Substitutions in a minibinder against Brucella abortus phosphopantetheine adenylyltransferase

The starting design was a 68-residue minibinder with three helices, set against phosphopantetheine adenylyltransferase from Brucella abortus biovar 1, an enzyme of coenzyme A biosynthesis. All structures and changes in binding were predicted computationally, and none was confirmed by measurement.

Target sequence: MTIAIYAGSFDPVTNGHIDVLKGALRLADQVIVAIGMHPGKKPLFSFDERVALIEASAKAVLHKDAARVSVIAFDGLVIDAARKHGAQLMVRGLRDGTDLDYEMQMAGMNGTMAPELQTVFLPADPAVRTITATLVRQIASMGGDIKPFVPVAVAAALNTKFKS

Starting design: SEESMRLRLYAHQLLTMVDLDGDGFITKEEVLAYVRERFGDPDDEELAYLENLWASIAEHYRRRYGNQ

This is the structural model for those sequences.
Amino acid sequence: MTIAIYAGSFDPVTNGHIDVLKGALRLADQVIVAIGMHPGKKPLFSFDERVALIEASAKAVLHKDAARVSVIAFDGLVIDAARKHGAQLMVRGLRDGTDLDYEMQMAGMNGTMAPELQTVFLPADPAVRTITATLVRQIASMGGDIKPFVPVAVAAALNTKFKS
Amino acid sequence: SEESMRLRLYAHQLLTMVDLDGDGFITKEEVLAYVRERFGDPDDEELAYLENLWASIAEHYRRRYGNQ
């Protein structure tokens, strides 16, 4: 059994994240979505909200394959979370060449520290390449239409967050 | 050392996850605070790495999202 880990903030999960998740499911039998408990600003969605949105979106988009997806929290290094949960693959999405420099540096350090863990880069489908959670939150905050960029459950949740 | 590499990786991971998936507004002081909490005070080489990383991420953010 091959297990992949896919780490991120997922605040919220977007169609870009779902595209990467679909690709990871082609590479591994199980995919762990690992939500980073990063110390920055307050997230738009709580941890429990992010889990619920990922689970609902996976079910709606992936159907039976949603059973191969699980969600965890982590607050340290992804390599430690990968080891703790028995993952062999660390999956990252790539949108463009500017991301590649940072991702290659991180993959190099991860590979030195945990040579048993393989980083795999999945290039973004052109249709979702520009989608980020940051952009989605900004569009939603201004009353814009976010339906093209996110799963249905996420669109509903964003509309609720930004209603008066 | 391994601990130093883990410190640098953690900082890199924080900035990458915030910049690519989050709101992109984590401050240098916030990164330093989180590094100190987990790894203790960085040494001079670690601080130099973090300064260069921060400058690089700030430039990347400016190009992707406009002015800093």

Helix 1 of the binder supplied most of the interface. Its L9 and H12 lay on a largely nonpolar patch around target L77, M106 and M109, its R6 paired with target D80, and its Q13 hydrogen-bonded to the target backbone at G76 and V78. The following loop reached target T134, helix 2 touched target P39, and helix 3 covered target T98, D99 and Y102. Below, residues belong to the binder unless marked as the target's.

(1) The predicted effect of T16V+R38K+I57M was stronger binding, and this mutant became the running best. In helix 1, V16 kept threonine's contact with target M106 and added target Y102, plausibly because a methyl suited these neighbours better than a hydroxyl. In helix 2, K38 formed a salt bridge and a hydrogen bond with target D75, which arginine had only grazed. M57 in helix 3 lay on target Y102 as isoleucine had. The individual contributions could not be separated.

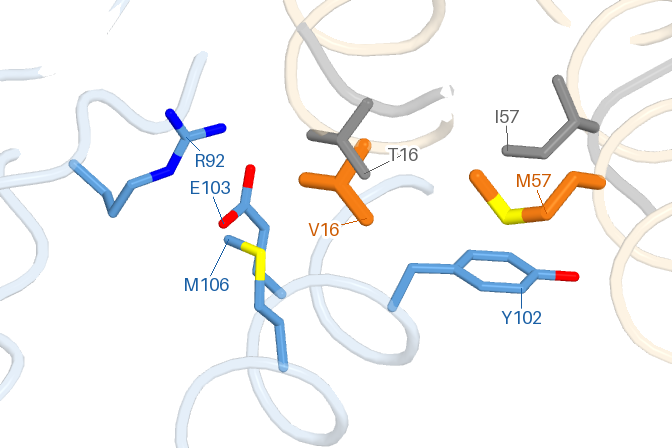
T16V and I57M beside target R92, Y102, E103 and M106, with old side chains in gray, new ones in orange and target residues in blue. Here and below, any dashes link polar atoms that lie close in one sampled model; the discussion ignores those that don't recur across predictions.

(2) With H12M+R64K, predicted binding improved relative to the running best, and both substitutions were kept. M12 gave up histidine's hydrogen bond to the backbone of target Y102 but still rested on target Q105, M106 and M109. A flexible, nonpolar side chain may have fitted these methionines better. In helix 3, K64 preserved arginine's salt bridges to target D96 and D99.

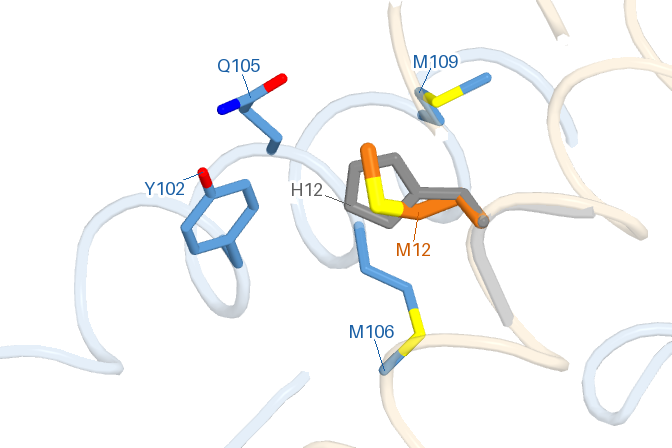
H12M with target Y102, Q105, M106 and M109.

(3) Predicted affinity for the V18S+D23E mutant went up, and it became the running best. In the loop, the longer E23 reached a salt bridge with target R137 and retained its backbone hydrogen bonds to target T134 and R137, although aspartate's bonds to target S9 were lost. Position 18 in helix 1 went from a marginal contact with target H38 to no lasting contact.

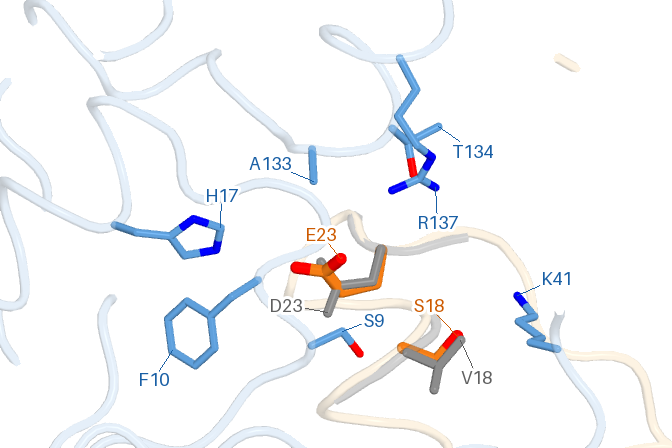
D23E and V18S with target residues including S9, T134 and R137.

(4) When it came to L14K+D19V+L50V, modelled binding got better, and all three were carried forward. K14 in helix 1 lay against target H38 and hydrogen-bonded to it, whereas leucine, which has no side-chain donor, had scarcely reached it. E23 also recovered the bonds to target S9. Positions 19 and 50 made no steady target contact before or after, so any contribution from them was presumably indirect.

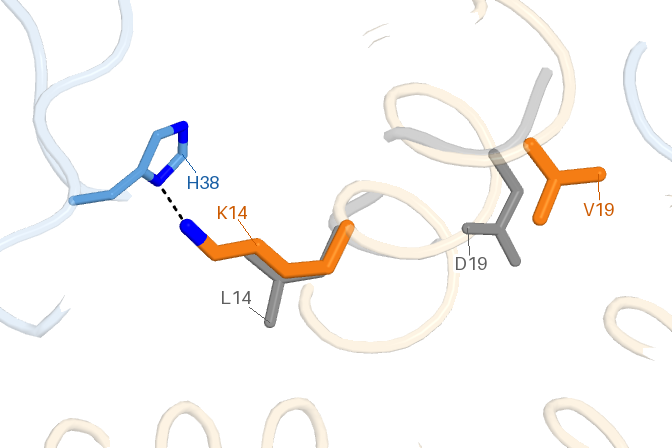
L14K and D19V with target H38.

(5) Binding after M17F+F25M+E59A was predicted to be on par with that of the running best, which was retained. F17 in helix 1 exchanged methionine's contact with target G8 for target A7, V78 and R92, while M25 and A59 stayed off the interface. The loop lost hydrogen bonds to target S9 and T134, possibly offsetting the new packing.

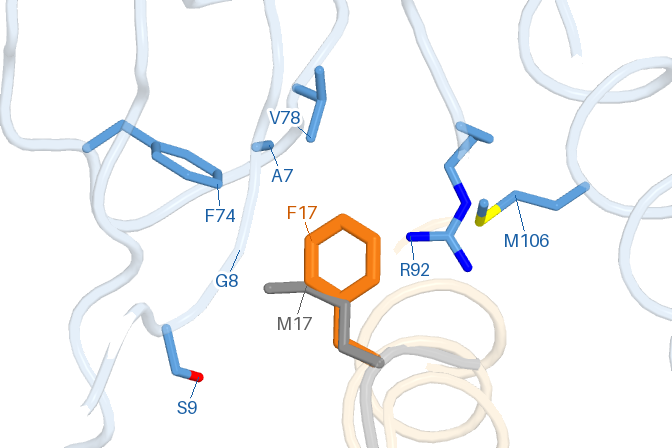
M17F among target residues including A7, G8, V78 and R92.

(6) The next mutant was L9T+M12V+L20Y. It hurt predicted binding severely and was discarded. Near the end of helix 1, L20 had nestled against target D99, Y102 and E103, but tyrosine lay against target G93 and R95 instead, suggesting that the ring did not fit leucine's place. The smaller V12 lost target Q105, and T9 traded target N110 for M113. Any of the three could have contributed.

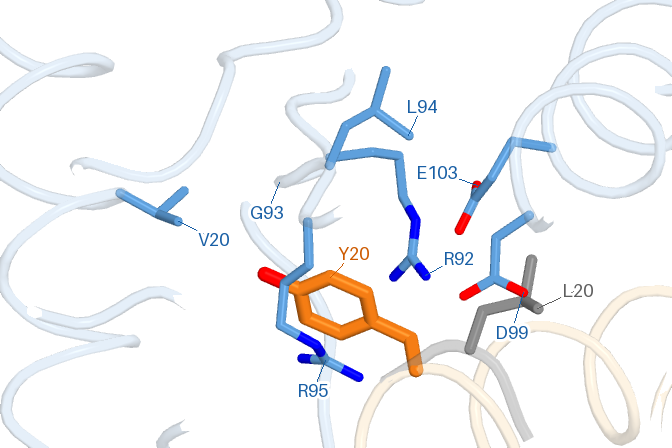
L20Y with target residues including G93, R95, D99 and E103.

(7) The predicted effect of R8F+M17F was neither stronger nor weaker binding, and the running best stood. Position 8 in helix 1 only brushed target M109 with either side chain. F17 again met target A7, V78 and R92, and its second appearance in a neutral mutant suggested that this pocket accepted a ring without rewarding it.

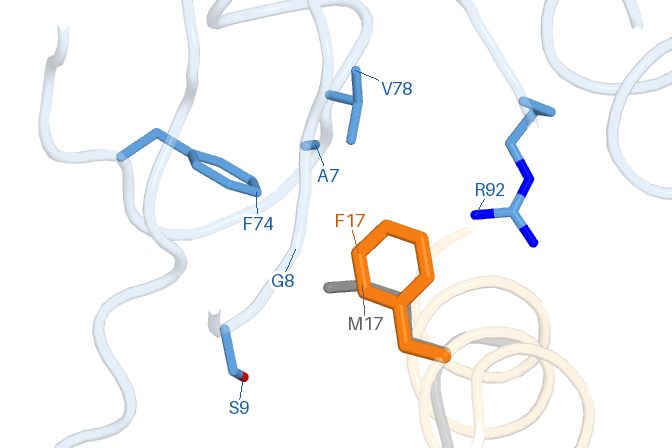
M17F with target A7, G8, S9, F74, V78 and R92.

(8) With K14T+E23L+F25E, computed binding deteriorated relative to the running best, and the mutant was dropped. The short T14 lost the hydrogen bond to target H38. L23 still touched target S9 but made none of glutamate's hydrogen bonds to target S9, T134 or R137. Position 25 remained peripheral, so the lost polar contacts offered the likeliest explanation.

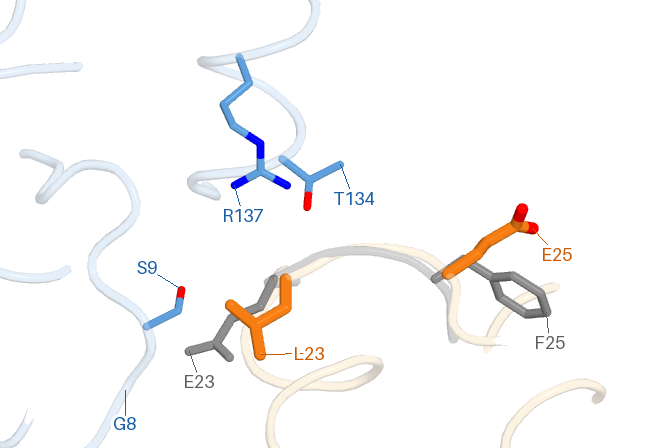
E23L and F25E with target G8, S9, T134 and R137.

(9) Predicted affinity for the L9T+Y10L+Y49V mutant went down, and it was not kept. T9 again exchanged target N110 for M113, L10 took over tyrosine's contacts with target G76 and L77, and V49 in helix 3 lost a glancing contact with target M109. The smaller side chains may have covered this nonpolar patch less fully, though the contacts gave no clear cause.

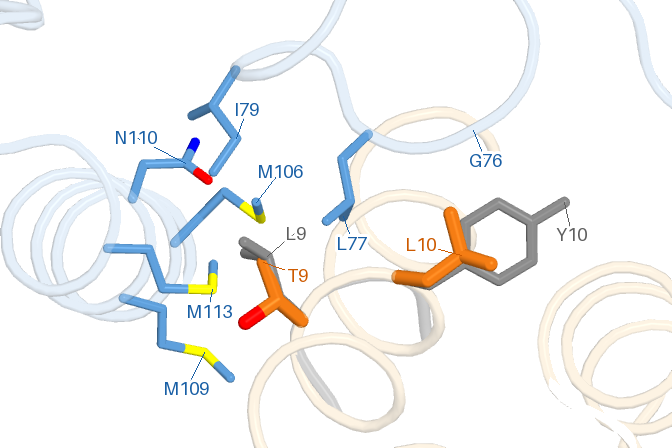
L9T and Y10L with target residues including G76, L77, M109, N110 and M113.

(10) As for E23V+K38Y+H60Y, modelled binding got worse, leaving the running best in place. V23 lost glutamate's hydrogen bonds, and the neighbouring G22 and G24 lost backbone bonds to target T134. Y38 lay against target D75 and G76 without lysine's salt bridge. In helix 3, Y60 added a hydrogen bond to target T98, apparently too little to make up for the loosened loop.

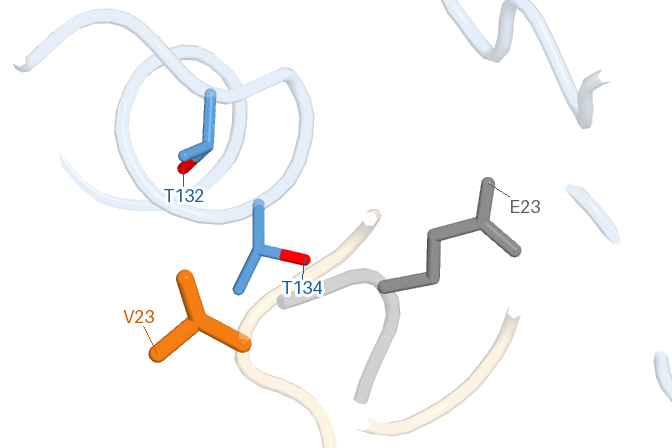
E23V with target T132 and T134, the old binder laid onto the new pose.

(11) Binding after L9Y+D21Y was predicted to be worse than that of the running best, and neither substitution was adopted. Y9 touched more of the nonpolar patch than leucine had and hydrogen-bonded to target N110. At the end of helix 1, Y21 replaced aspartate's salt bridge to target R92 with packing and a hydrogen bond. The lost charge pair, or the strain of housing two rings, may have outweighed the added contacts.

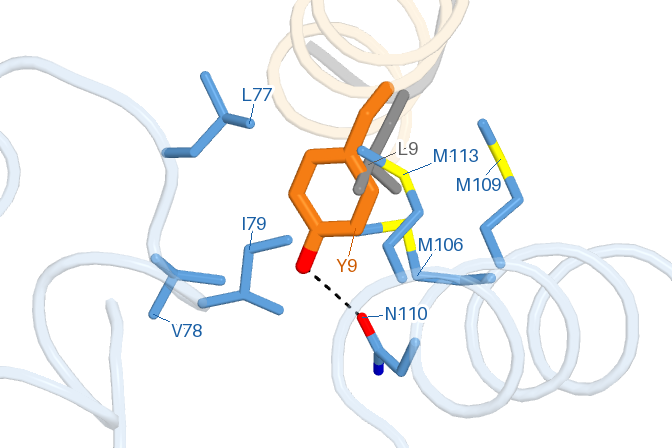
L9Y among target L77, V78, I79, M106, M109, N110 and M113.

(12) Next came F25M+Y49E+S56Q. It left predicted binding about the same and was not carried forward. Q56 in helix 3 lost serine's side-chain hydrogen bond to target Y102 but kept the one made by its backbone, which suggested that the hydroxyl was dispensable. Positions 25 and 49 gave up only faint contacts with target K41 and M109, respectively.

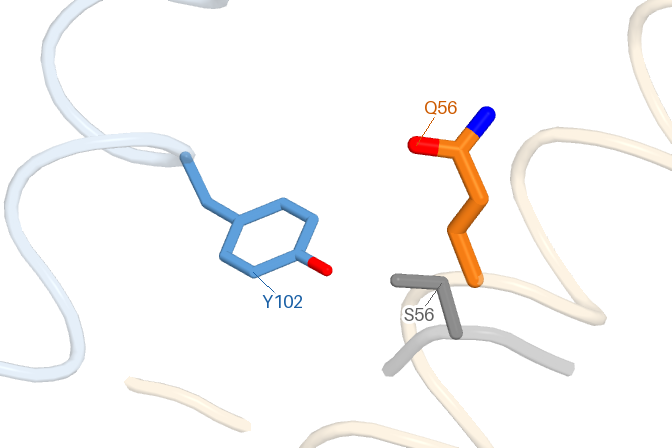
S56Q beside target Y102.

(13) The expected effect of E37R+K38E was no appreciable change in binding, so the running best remained. In helix 2, R37 settled onto target P39, which glutamate had hardly reached, while the charge reversal at position 38 removed the salt bridge to target D75. Either that bridge mattered little or the new packing compensated for it.

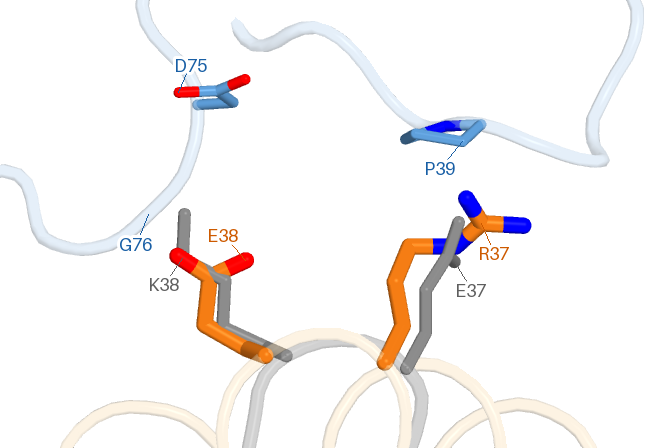
E37R and K38E with target P39, D75 and G76.

(14) With L20F+G22Y, predicted binding deteriorated sharply relative to the running best, and the mutant was rejected. It could not be placed reliably on the target, so its contacts were unknown. L20 had fitted against target D99, Y102 and E103, and the backbone of G22 had bonded to target T134. Rings at these closely held positions may have obstructed that arrangement.

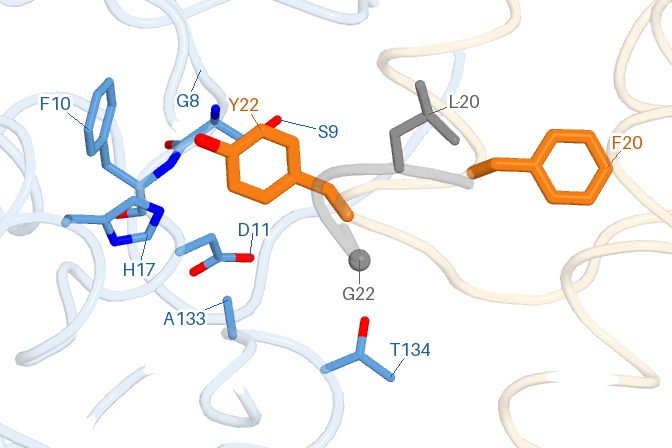
G22Y and L20F laid onto the earlier design's pose, with target residues including G8, S9, A133 and T134.

(15) Predicted affinity for the Y10T+L20D+E23Y mutant fell steeply, and it was set aside. D20 placed a negative charge near target E103, where leucine had packed, and paired with target R92 while D21 lost its own bridge to that residue. Y23 lay on target S9, H38 and K41 without glutamate's hydrogen bonds, and T10 largely withdrew from target G76 and L77. The damage could not be assigned to one site.

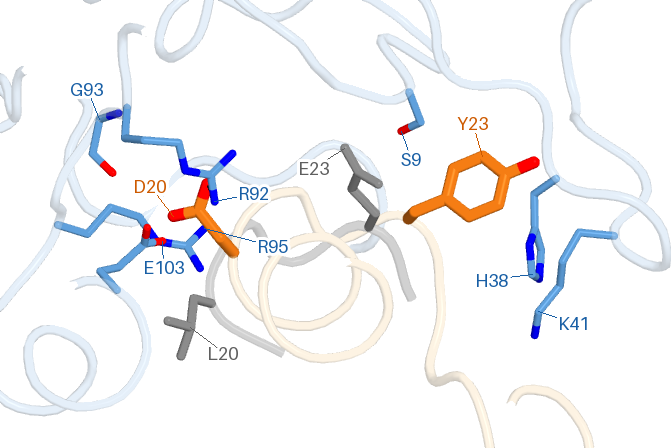
E23Y and L20D with target residues including S9, H38, K41, R92 and E103.

(16) When it came to G22V+L53V, modelled binding got far worse, and the running best was unchanged. V22 lay against target G8 and F74 instead of bonding to target T134, and E23 also lost its backbone bond to that residue. Position 53 in helix 3 had only skimmed target Y102. The loop probably needed glycine's small size or backbone freedom, although an effect of L53V on the fold could not be excluded.

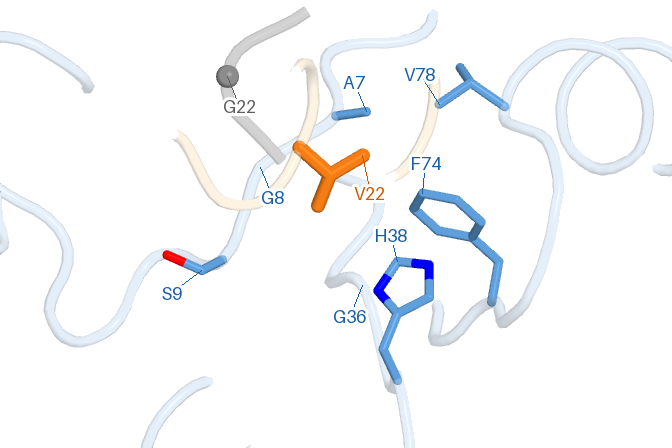
G22V with target residues including G8, S9 and F74, the old binder laid onto the new pose.

The best design overall was mutant 4, carrying H12M+L14K+T16V+V18S+D19V+D23E+R38K+L50V+I57M+R64K. It was predicted to bind far better than the starting design, and its interface was modelled with confidence.

Final design: SEESMRLRLYAMQKLVMSVLDGEGFITKEEVLAYVREKFGDPDDEELAYVENLWASMAEHYRRKYGNQ

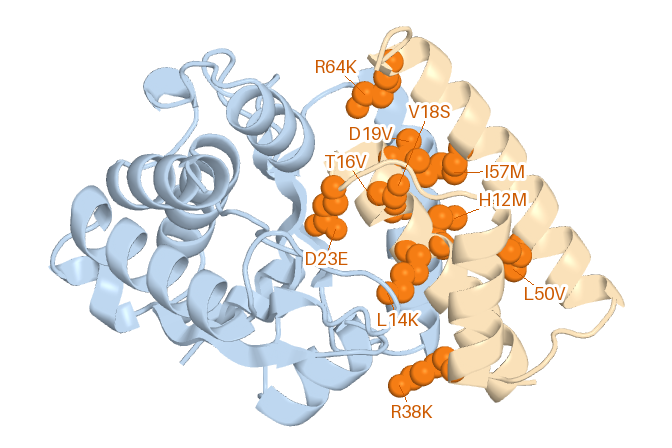
The whole final complex, with the target in pale blue, the binder in pale orange and side chains that differ from the start as orange spheres.

Because every mutant combined substitutions, preferences at single positions remained inferences. Along helix 1, the predictions favored moderately sized nonpolar side chains: L9, M12 and V16 on the patch around target L77, M106 and M109, and L20 against target Y102 and its neighbours. They also favored polar partners around this core, with K14 donating a hydrogen bond to target H38 and an acidic D21 facing target R92. R6 and Q13 supplied further polar contacts but were never varied. In the loop, the favored pairing was glycine at 22 and glutamate at 23, with backbone hydrogen bonds to target T134 and R137. Helix 3 completed the interface, with M57 and H60 on target Y102 and a positive K64 opposite target D99.

The predictions tolerated the substitutions tried at positions 8, 17, 37, 56 and 59. They disfavored mutants with threonine or tyrosine at 9, tyrosine at 21, or a nonpolar or aromatic residue at 23, and above all those with a ring or a negative charge at 20 or a bulky side chain in place of G22.